Q: The site has a proline on one of its loops, a rigid ring with no backbone NH to donate. What protein does it belong to, and what is the binder?

A: The target is a bacterial acyl-CoA thioesterase of the YbgC/FadM family, and the binder is a 79-residue minibinder. All structures here are modeled, and every effect on binding is an estimate that no experiment has tested.

Q: Take these as the starting sequences.

Target: MWIRIYYEDTDCGGVVYYANYLKYFERGRTEFLREKGISLPGLHAEGVVFVVTKAEVSYIAPCRYGELIRVDTRVSSIEGVTMTFEHIVMREDSDDVAVKGSVILACVNAAGRPVRIPRSLRDALGAVG

Binder: GSQQFIERLARTVLVLAKQQGVKAANGMSVEELYDEFMRFLEEQVESGEISYEDLDNDDVLFDVFLEFFDMKMEELRNQ

How do the two meet?

A: The binder's helix 1 lies across target strands bearing Val51, Thr53 and Glu79. Its helix 5 follows the target loop containing Arg113, that proline, Pro114, and Arg116. Each candidate carries mutations in the binder and is compared with the baseline, the best design so far.

Q: Is phenylalanine 69 to asparagine tolerated without loss of affinity?

A: No, predicted affinity drops. In the baseline, Phe69 on helix 5 rests against the target's Arg113 and Pro114. The candidate cannot be placed reliably, so its contacts are unknown, but a small polar amide is probably a poor substitute for a ring covering proline.

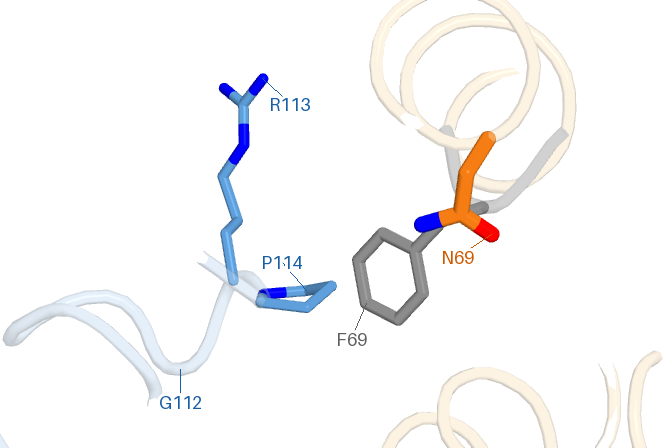
Phenylalanine 69 to asparagine near Arg113 and Pro114, with the old side chain gray, the new one orange and target residues blue. In every panel, a dashed line is a polar contact in that particular model; the description keeps to bonds found in a majority of the models.

Q: With leucine 16 to lysine and aspartate 70 to glycine, would binding suffer?

A: Yes, predicted binding suffers badly. Leu16 on helix 1 sits against the target's Val51, Val108 and Pro114, while Asp70 forms a salt bridge with the target's Arg113. No dependable complex emerges. A charge in that hydrophobic patch could be responsible, as could a glycine that removes the bridge and loosens helix 5.

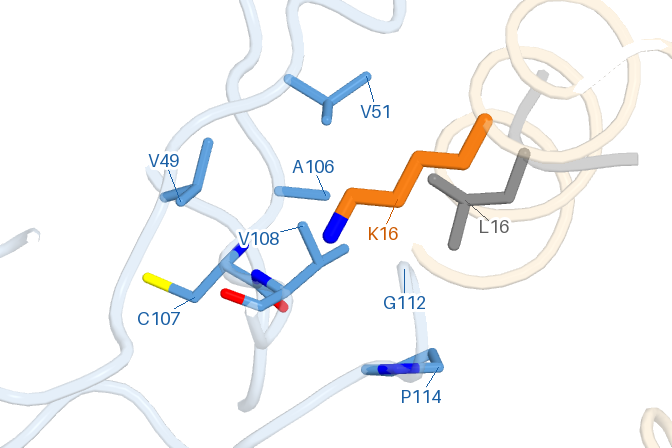
Leucine 16 to lysine, overlaid on the baseline's pose, near Val51, Val108 and Pro114.

Q: Is binding impaired by arginine 11 to histidine with leucine 16 to tyrosine?

A: Yes, heavily impaired in the prediction. Arg11 on helix 1 lies against the target's Thr53 and Lys54, close to the lysine's like charge. The candidate's placement is uncertain. Tyrosine may be too bulky or polar for Leu16's patch, though the histidine's share is unknown.

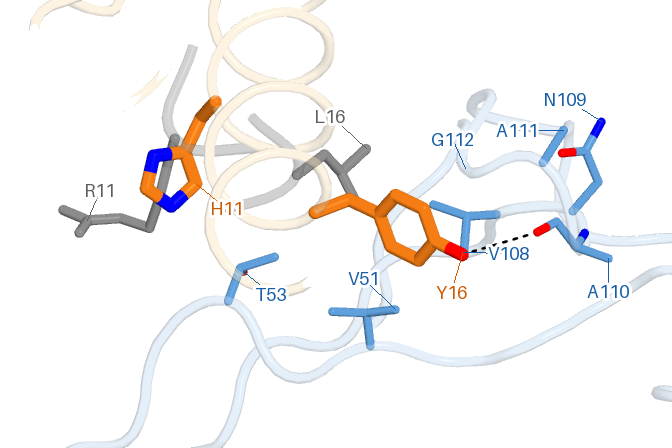
Leucine 16 to tyrosine and arginine 11 to histidine, with Val51, Thr53 and Val108.

Q: Quick sanity check on threonine 12 to leucine: gain, loss, or wash?

A: A predicted gain. Thr12 on helix 1 only grazes the target's Thr53, Thr82 and Ala106, whereas leucine packs against Ala106 and Pro114, apparently filling a hydrophobic gap. The binder's Phe62 also reaches Pro114, and its Arg8 trades a hydrogen bond to Thr84 for one to Thr82. Leu12 enters the baseline.

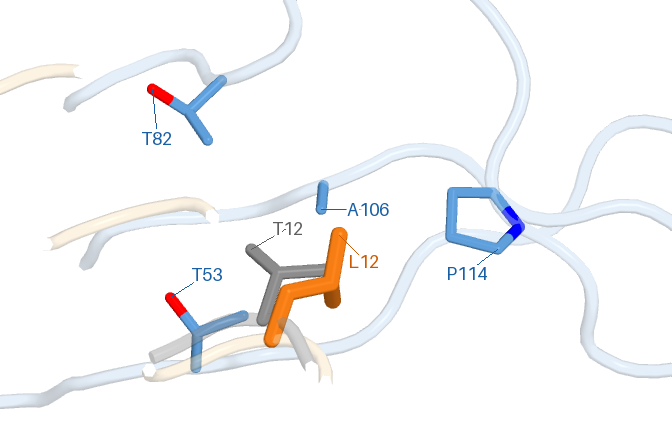
Threonine 12 to leucine among Thr53, Thr82, Ala106 and Pro114.

Q: If arginine 11 to aspartate were adopted, would it be worth keeping?

A: Not especially; computed binding barely changes. Aspartate removes the like charge near the target's Lys54 but makes no lasting contact, giving up the packing on Thr53. Elsewhere, the binder's Gln19 gains a hydrogen bond to the Val52 backbone and its Arg8 loses the one to Thr82. These changes may cancel, and Arg11 stays.

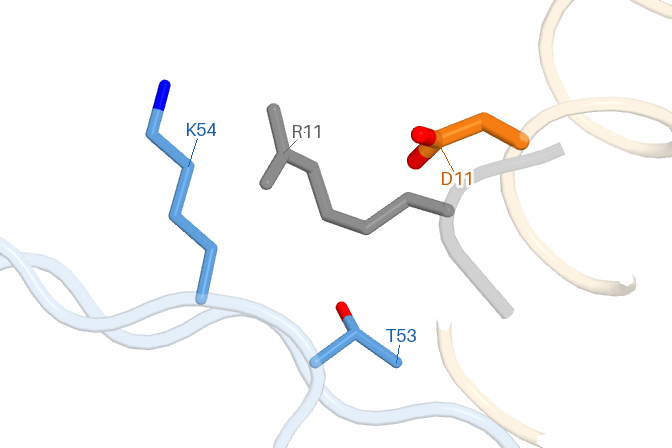
Arginine 11 to aspartate beside Thr53 and Lys54.

Q: Is arginine 8 to glutamine tolerated?

A: Yes, with predicted affinity about the same. Arg8 on helix 1 packs against the target's Glu79 and Thr82, forming a salt bridge with the first and a hydrogen bond with the second. Glutamine keeps only the hydrogen bond, so this bridge seems dispensable. The baseline is unchanged.

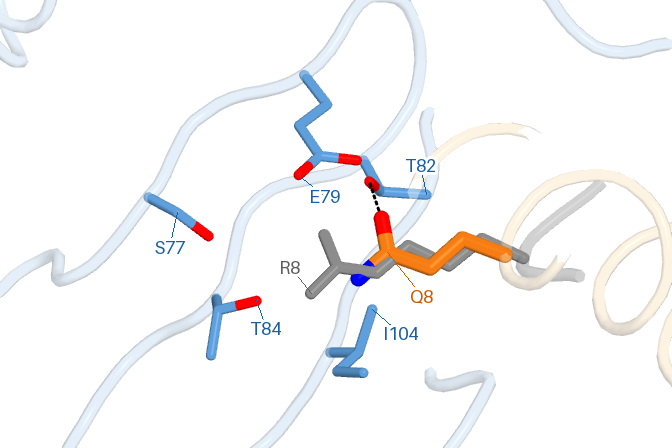
Arginine 8 to glutamine near Glu79, Thr82 and Thr84.

Q: Would binding suffer from phenylalanine 65 to tyrosine with leucine 66 to alanine?

A: Yes, severely, as modeled. Both original helix 5 residues cover the target's Pro114, and Leu66 also meets Arg113. The candidate finds no convincing position on the target. Alanine plausibly leaves a hole, and tyrosine may bury a hydroxyl, but the two effects cannot be separated.

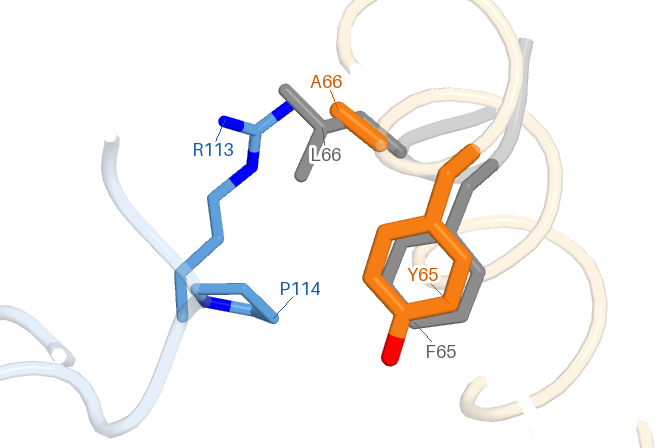
Leucine 66 to alanine and phenylalanine 65 to tyrosine beside Arg113 and Pro114.

Q: Is binding impaired by glutamate 49 to lysine?

A: No, it is predicted to be preserved. This position is on a binder loop, and neither side chain stays in touch with the target, which likely explains why reversing the charge matters so little. The baseline keeps Glu49.

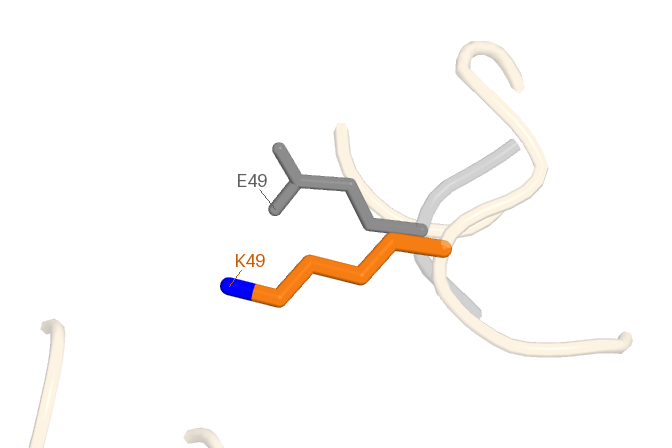
Glutamate 49 to lysine, with no target residue near enough to draw.

Q: Arginine 11 to asparagine: gain, loss, or wash?

A: A wash in the prediction. Like aspartate, asparagine lets go of the target's Thr53 and removes the positive charge near Lys54 without forming a stable contact. Arg11 remains, although it appears to contribute little overall.

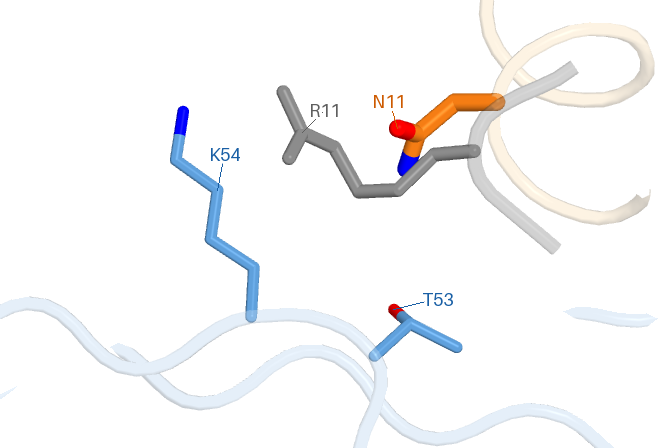
Arginine 11 to asparagine beside Thr53 and Lys54.

Q: Would phenylalanine 5 to tyrosine with leucine 16 to phenylalanine be worth keeping?

A: No, predicted binding declines steeply. In the baseline, Phe5 on helix 1 lies on the target's Glu79 and Gly80, and Leu16 occupies the Val51, Val108 and Pro114 patch. The new arrangement is too uncertain to read. Every candidate replacing Leu16 has fared poorly, hinting that shape matters as well as hydrophobicity, though each carries another mutation.

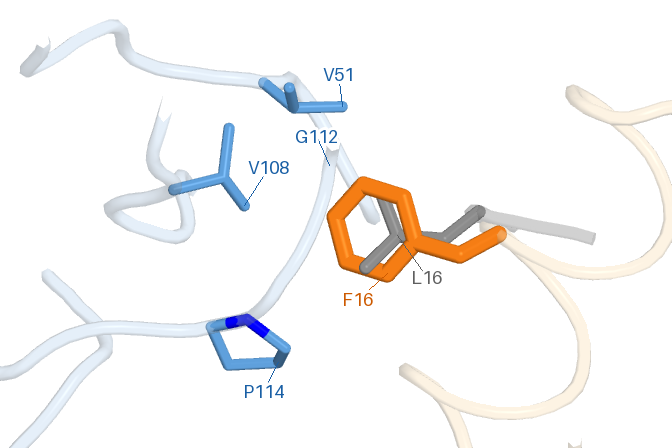
Leucine 16 to phenylalanine among Val51, Val108, Gly112 and Pro114.

Q: Is arginine 8 to asparagine with aspartate 58 to tyrosine tolerated?

A: Yes, and predicted affinity even improves. Asn8 gives up the salt bridge and hydrogen bond, merely brushing the target's Glu79, Thr82 and Ile104. On helix 5, Tyr58 just reaches Glu79 and Gly80, where aspartate had no lasting contact, and the binder's Phe5 slips off Gly80. These contacts don't explain the gain, though removing an acid near Glu79 might help. Both mutations carry forward.

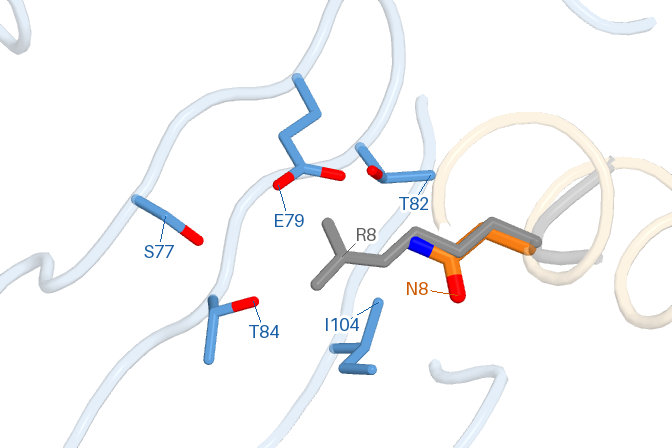
Arginine 8 to asparagine near Glu79, Thr82 and Ile104.

Q: If phenylalanine 5 to tyrosine were made alone, would binding suffer?

A: No, modeled binding actually improves. Phe5 touches only the target's Glu79, while tyrosine extends over Gly80 and Val81 and hydrogen-bonds to the Val81 backbone, presumably through its hydroxyl. The binder's Asn8 gains a hydrogen bond to Thr82, and its Tyr58 settles on Gly80. Tyr5 joins the baseline. This points to Phe16 as the trouble in the earlier pair, although the baseline has since changed.

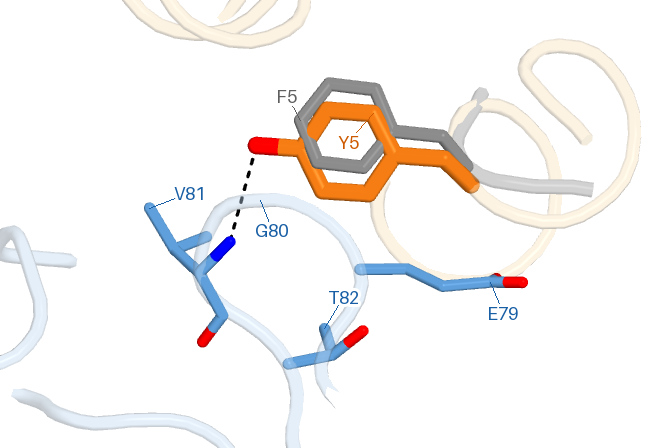
Phenylalanine 5 to tyrosine beside Glu79, Gly80 and Val81.

Q: Is binding impaired by leucine 66 to tryptophan with aspartate 70 to tyrosine?

A: Yes, it is computed to be weaker. Trp66 keeps the target's Arg113 but loses Pro114, and Tyr70 gives up the Arg113 salt bridge for no stable contact. Helix 1 contacts also rearrange: Tyr5 gains a hydrogen bond to the Gly80 backbone, and Leu9 takes over its packing on Val81, while Asn8 releases Thr82. The added bulk apparently cannot make up for the losses.

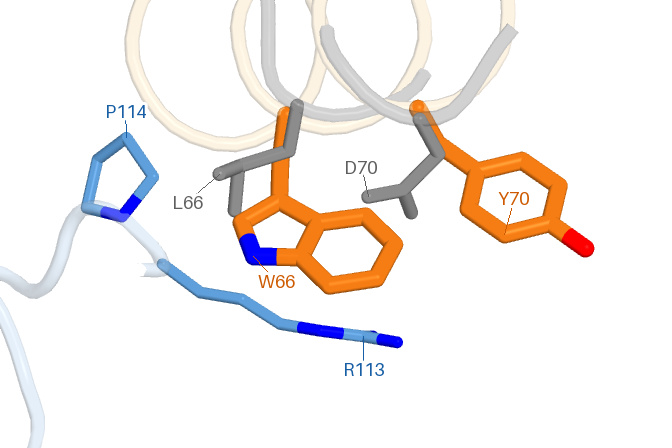
Leucine 66 to tryptophan and aspartate 70 to tyrosine near Arg113 and Pro114.

Q: Gain, loss, or wash for glutamine 19 to asparagine with aspartate 59 to histidine?

A: A predicted loss. Position 19 on helix 1 only skims the target's Val51 either way. On helix 5, His59 keeps the backbone hydrogen bond to the target's Arg116 but replaces the salt bridge with an ordinary hydrogen bond. The missing charge pair is the likelier cause, though it is not isolated.

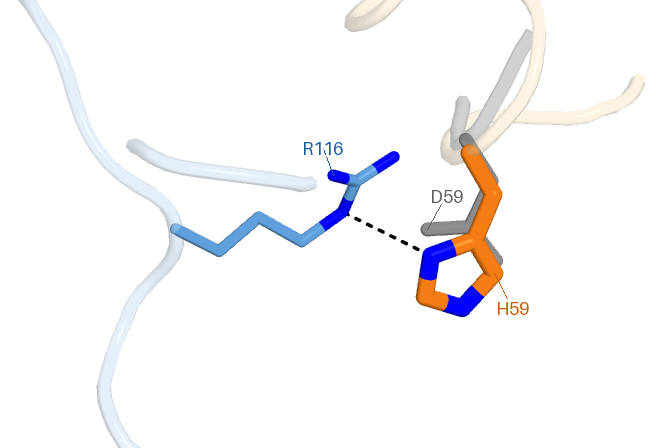
Aspartate 59 to histidine beside Arg116.

Q: Would glutamine 20 to glutamate with tyrosine 58 to arginine be worth adopting?

A: No, expected binding falls sharply. Gln20 on helix 1 hydrogen-bonds to the target's Gly112 backbone, a bond that glutamate loses, perhaps for lack of an amide donor. Arg58 forms a salt bridge with Glu79 in place of tyrosine's packing on Glu79 and Gly80. The binder's Tyr5 also loses its hold on Val81, and its Asn8 on Thr82. The new bridge does not seem to compensate.

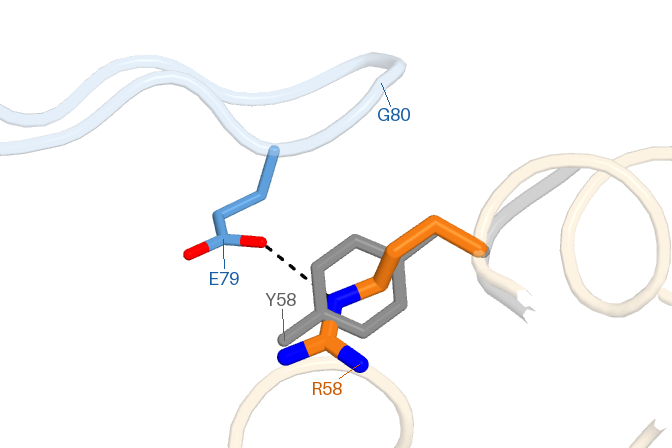
Tyrosine 58 to arginine near Glu79 and Gly80.

Q: Is arginine 11 to valine with leucine 12 to valine tolerated?

A: No, much of the predicted affinity is lost. Val11 keeps the target's Thr53 and leaves Lys54. Val12 reaches only Ala106, where leucine also spans Thr53 and Pro114, and the binder's Tyr5 comes away from Gly80 and Val81. Since other replacements of Arg11 alone are neutral, the shortened side chain at 12 is the main suspect.

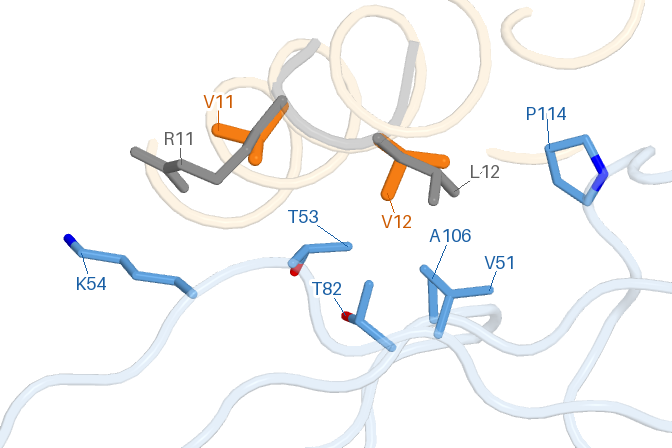
Leucine 12 to valine and arginine 11 to valine, with Thr53, Lys54, Ala106 and Pro114.

Q: With glutamine 4 to arginine and leucine 61 to isoleucine, would binding suffer?

A: No, it improves in the prediction. Gln4 on helix 1 hardly reaches the target's Glu79, whereas arginine lies against it and forms a salt bridge. Position 61 on helix 5 has no persistent target contact before or after. The bridge is the natural explanation, though isoleucine could act within the binder. Both mutations enter the baseline.

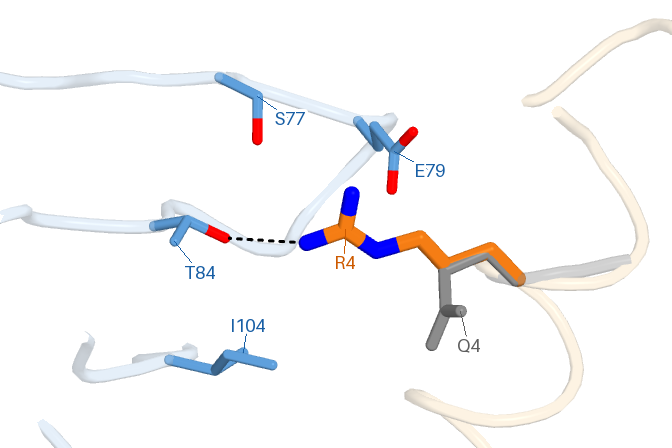
Glutamine 4 to arginine near Ser77, Glu79 and Thr84.

Q: Which design comes out best overall?

A: That last candidate, which carries Arg4, Tyr5, Asn8, Leu12, Tyr58 and Ile61. It is predicted to bind far better than the starting design, and its interface is modeled with confidence.

Final sequence: GSQRYIENLARLVLVLAKQQGVKAANGMSVEELYDEFMRFLEEQVESGEISYEDLDNYDVIFDVFLEFFDMKMEELRNQ

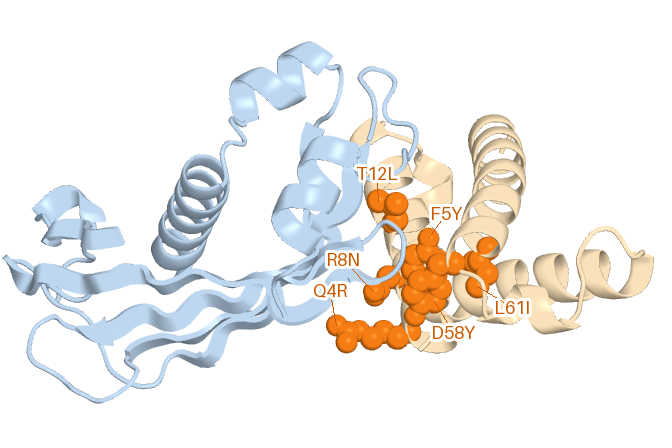
The final complex, with the target pale blue, the binder pale orange and side chains that differ from the start as orange spheres.

Q: What does this target want from a binder?

A: The predictions favor close hydrophobic packing around the target's Pro114, supplied by the binder's Leu12, Leu16, Phe62, Phe65, Leu66 and Phe69. Near the target's Glu79 to Val81, they favor Tyr5, with its hydrogen bond to the backbone, and probably Tyr58 and Arg4. The best design also keeps Asp59 and Asp63 against the target's Arg116, Asp70 against Arg113, and Gln20 at the Gly112 backbone. Binder positions 8, 11 and 49 accept the polar substitutions tried there singly.

The predictions argue against a small polar residue at 69. With less certainty, because the mutations come in pairs, they also disfavor shortening 12 or 66, putting tryptophan at 66, placing a charge or ring at 16, and giving up Gln20 or the acids at 59 and 70. An added salt bridge does not guarantee better predicted binding, particularly when packing is lost along the way.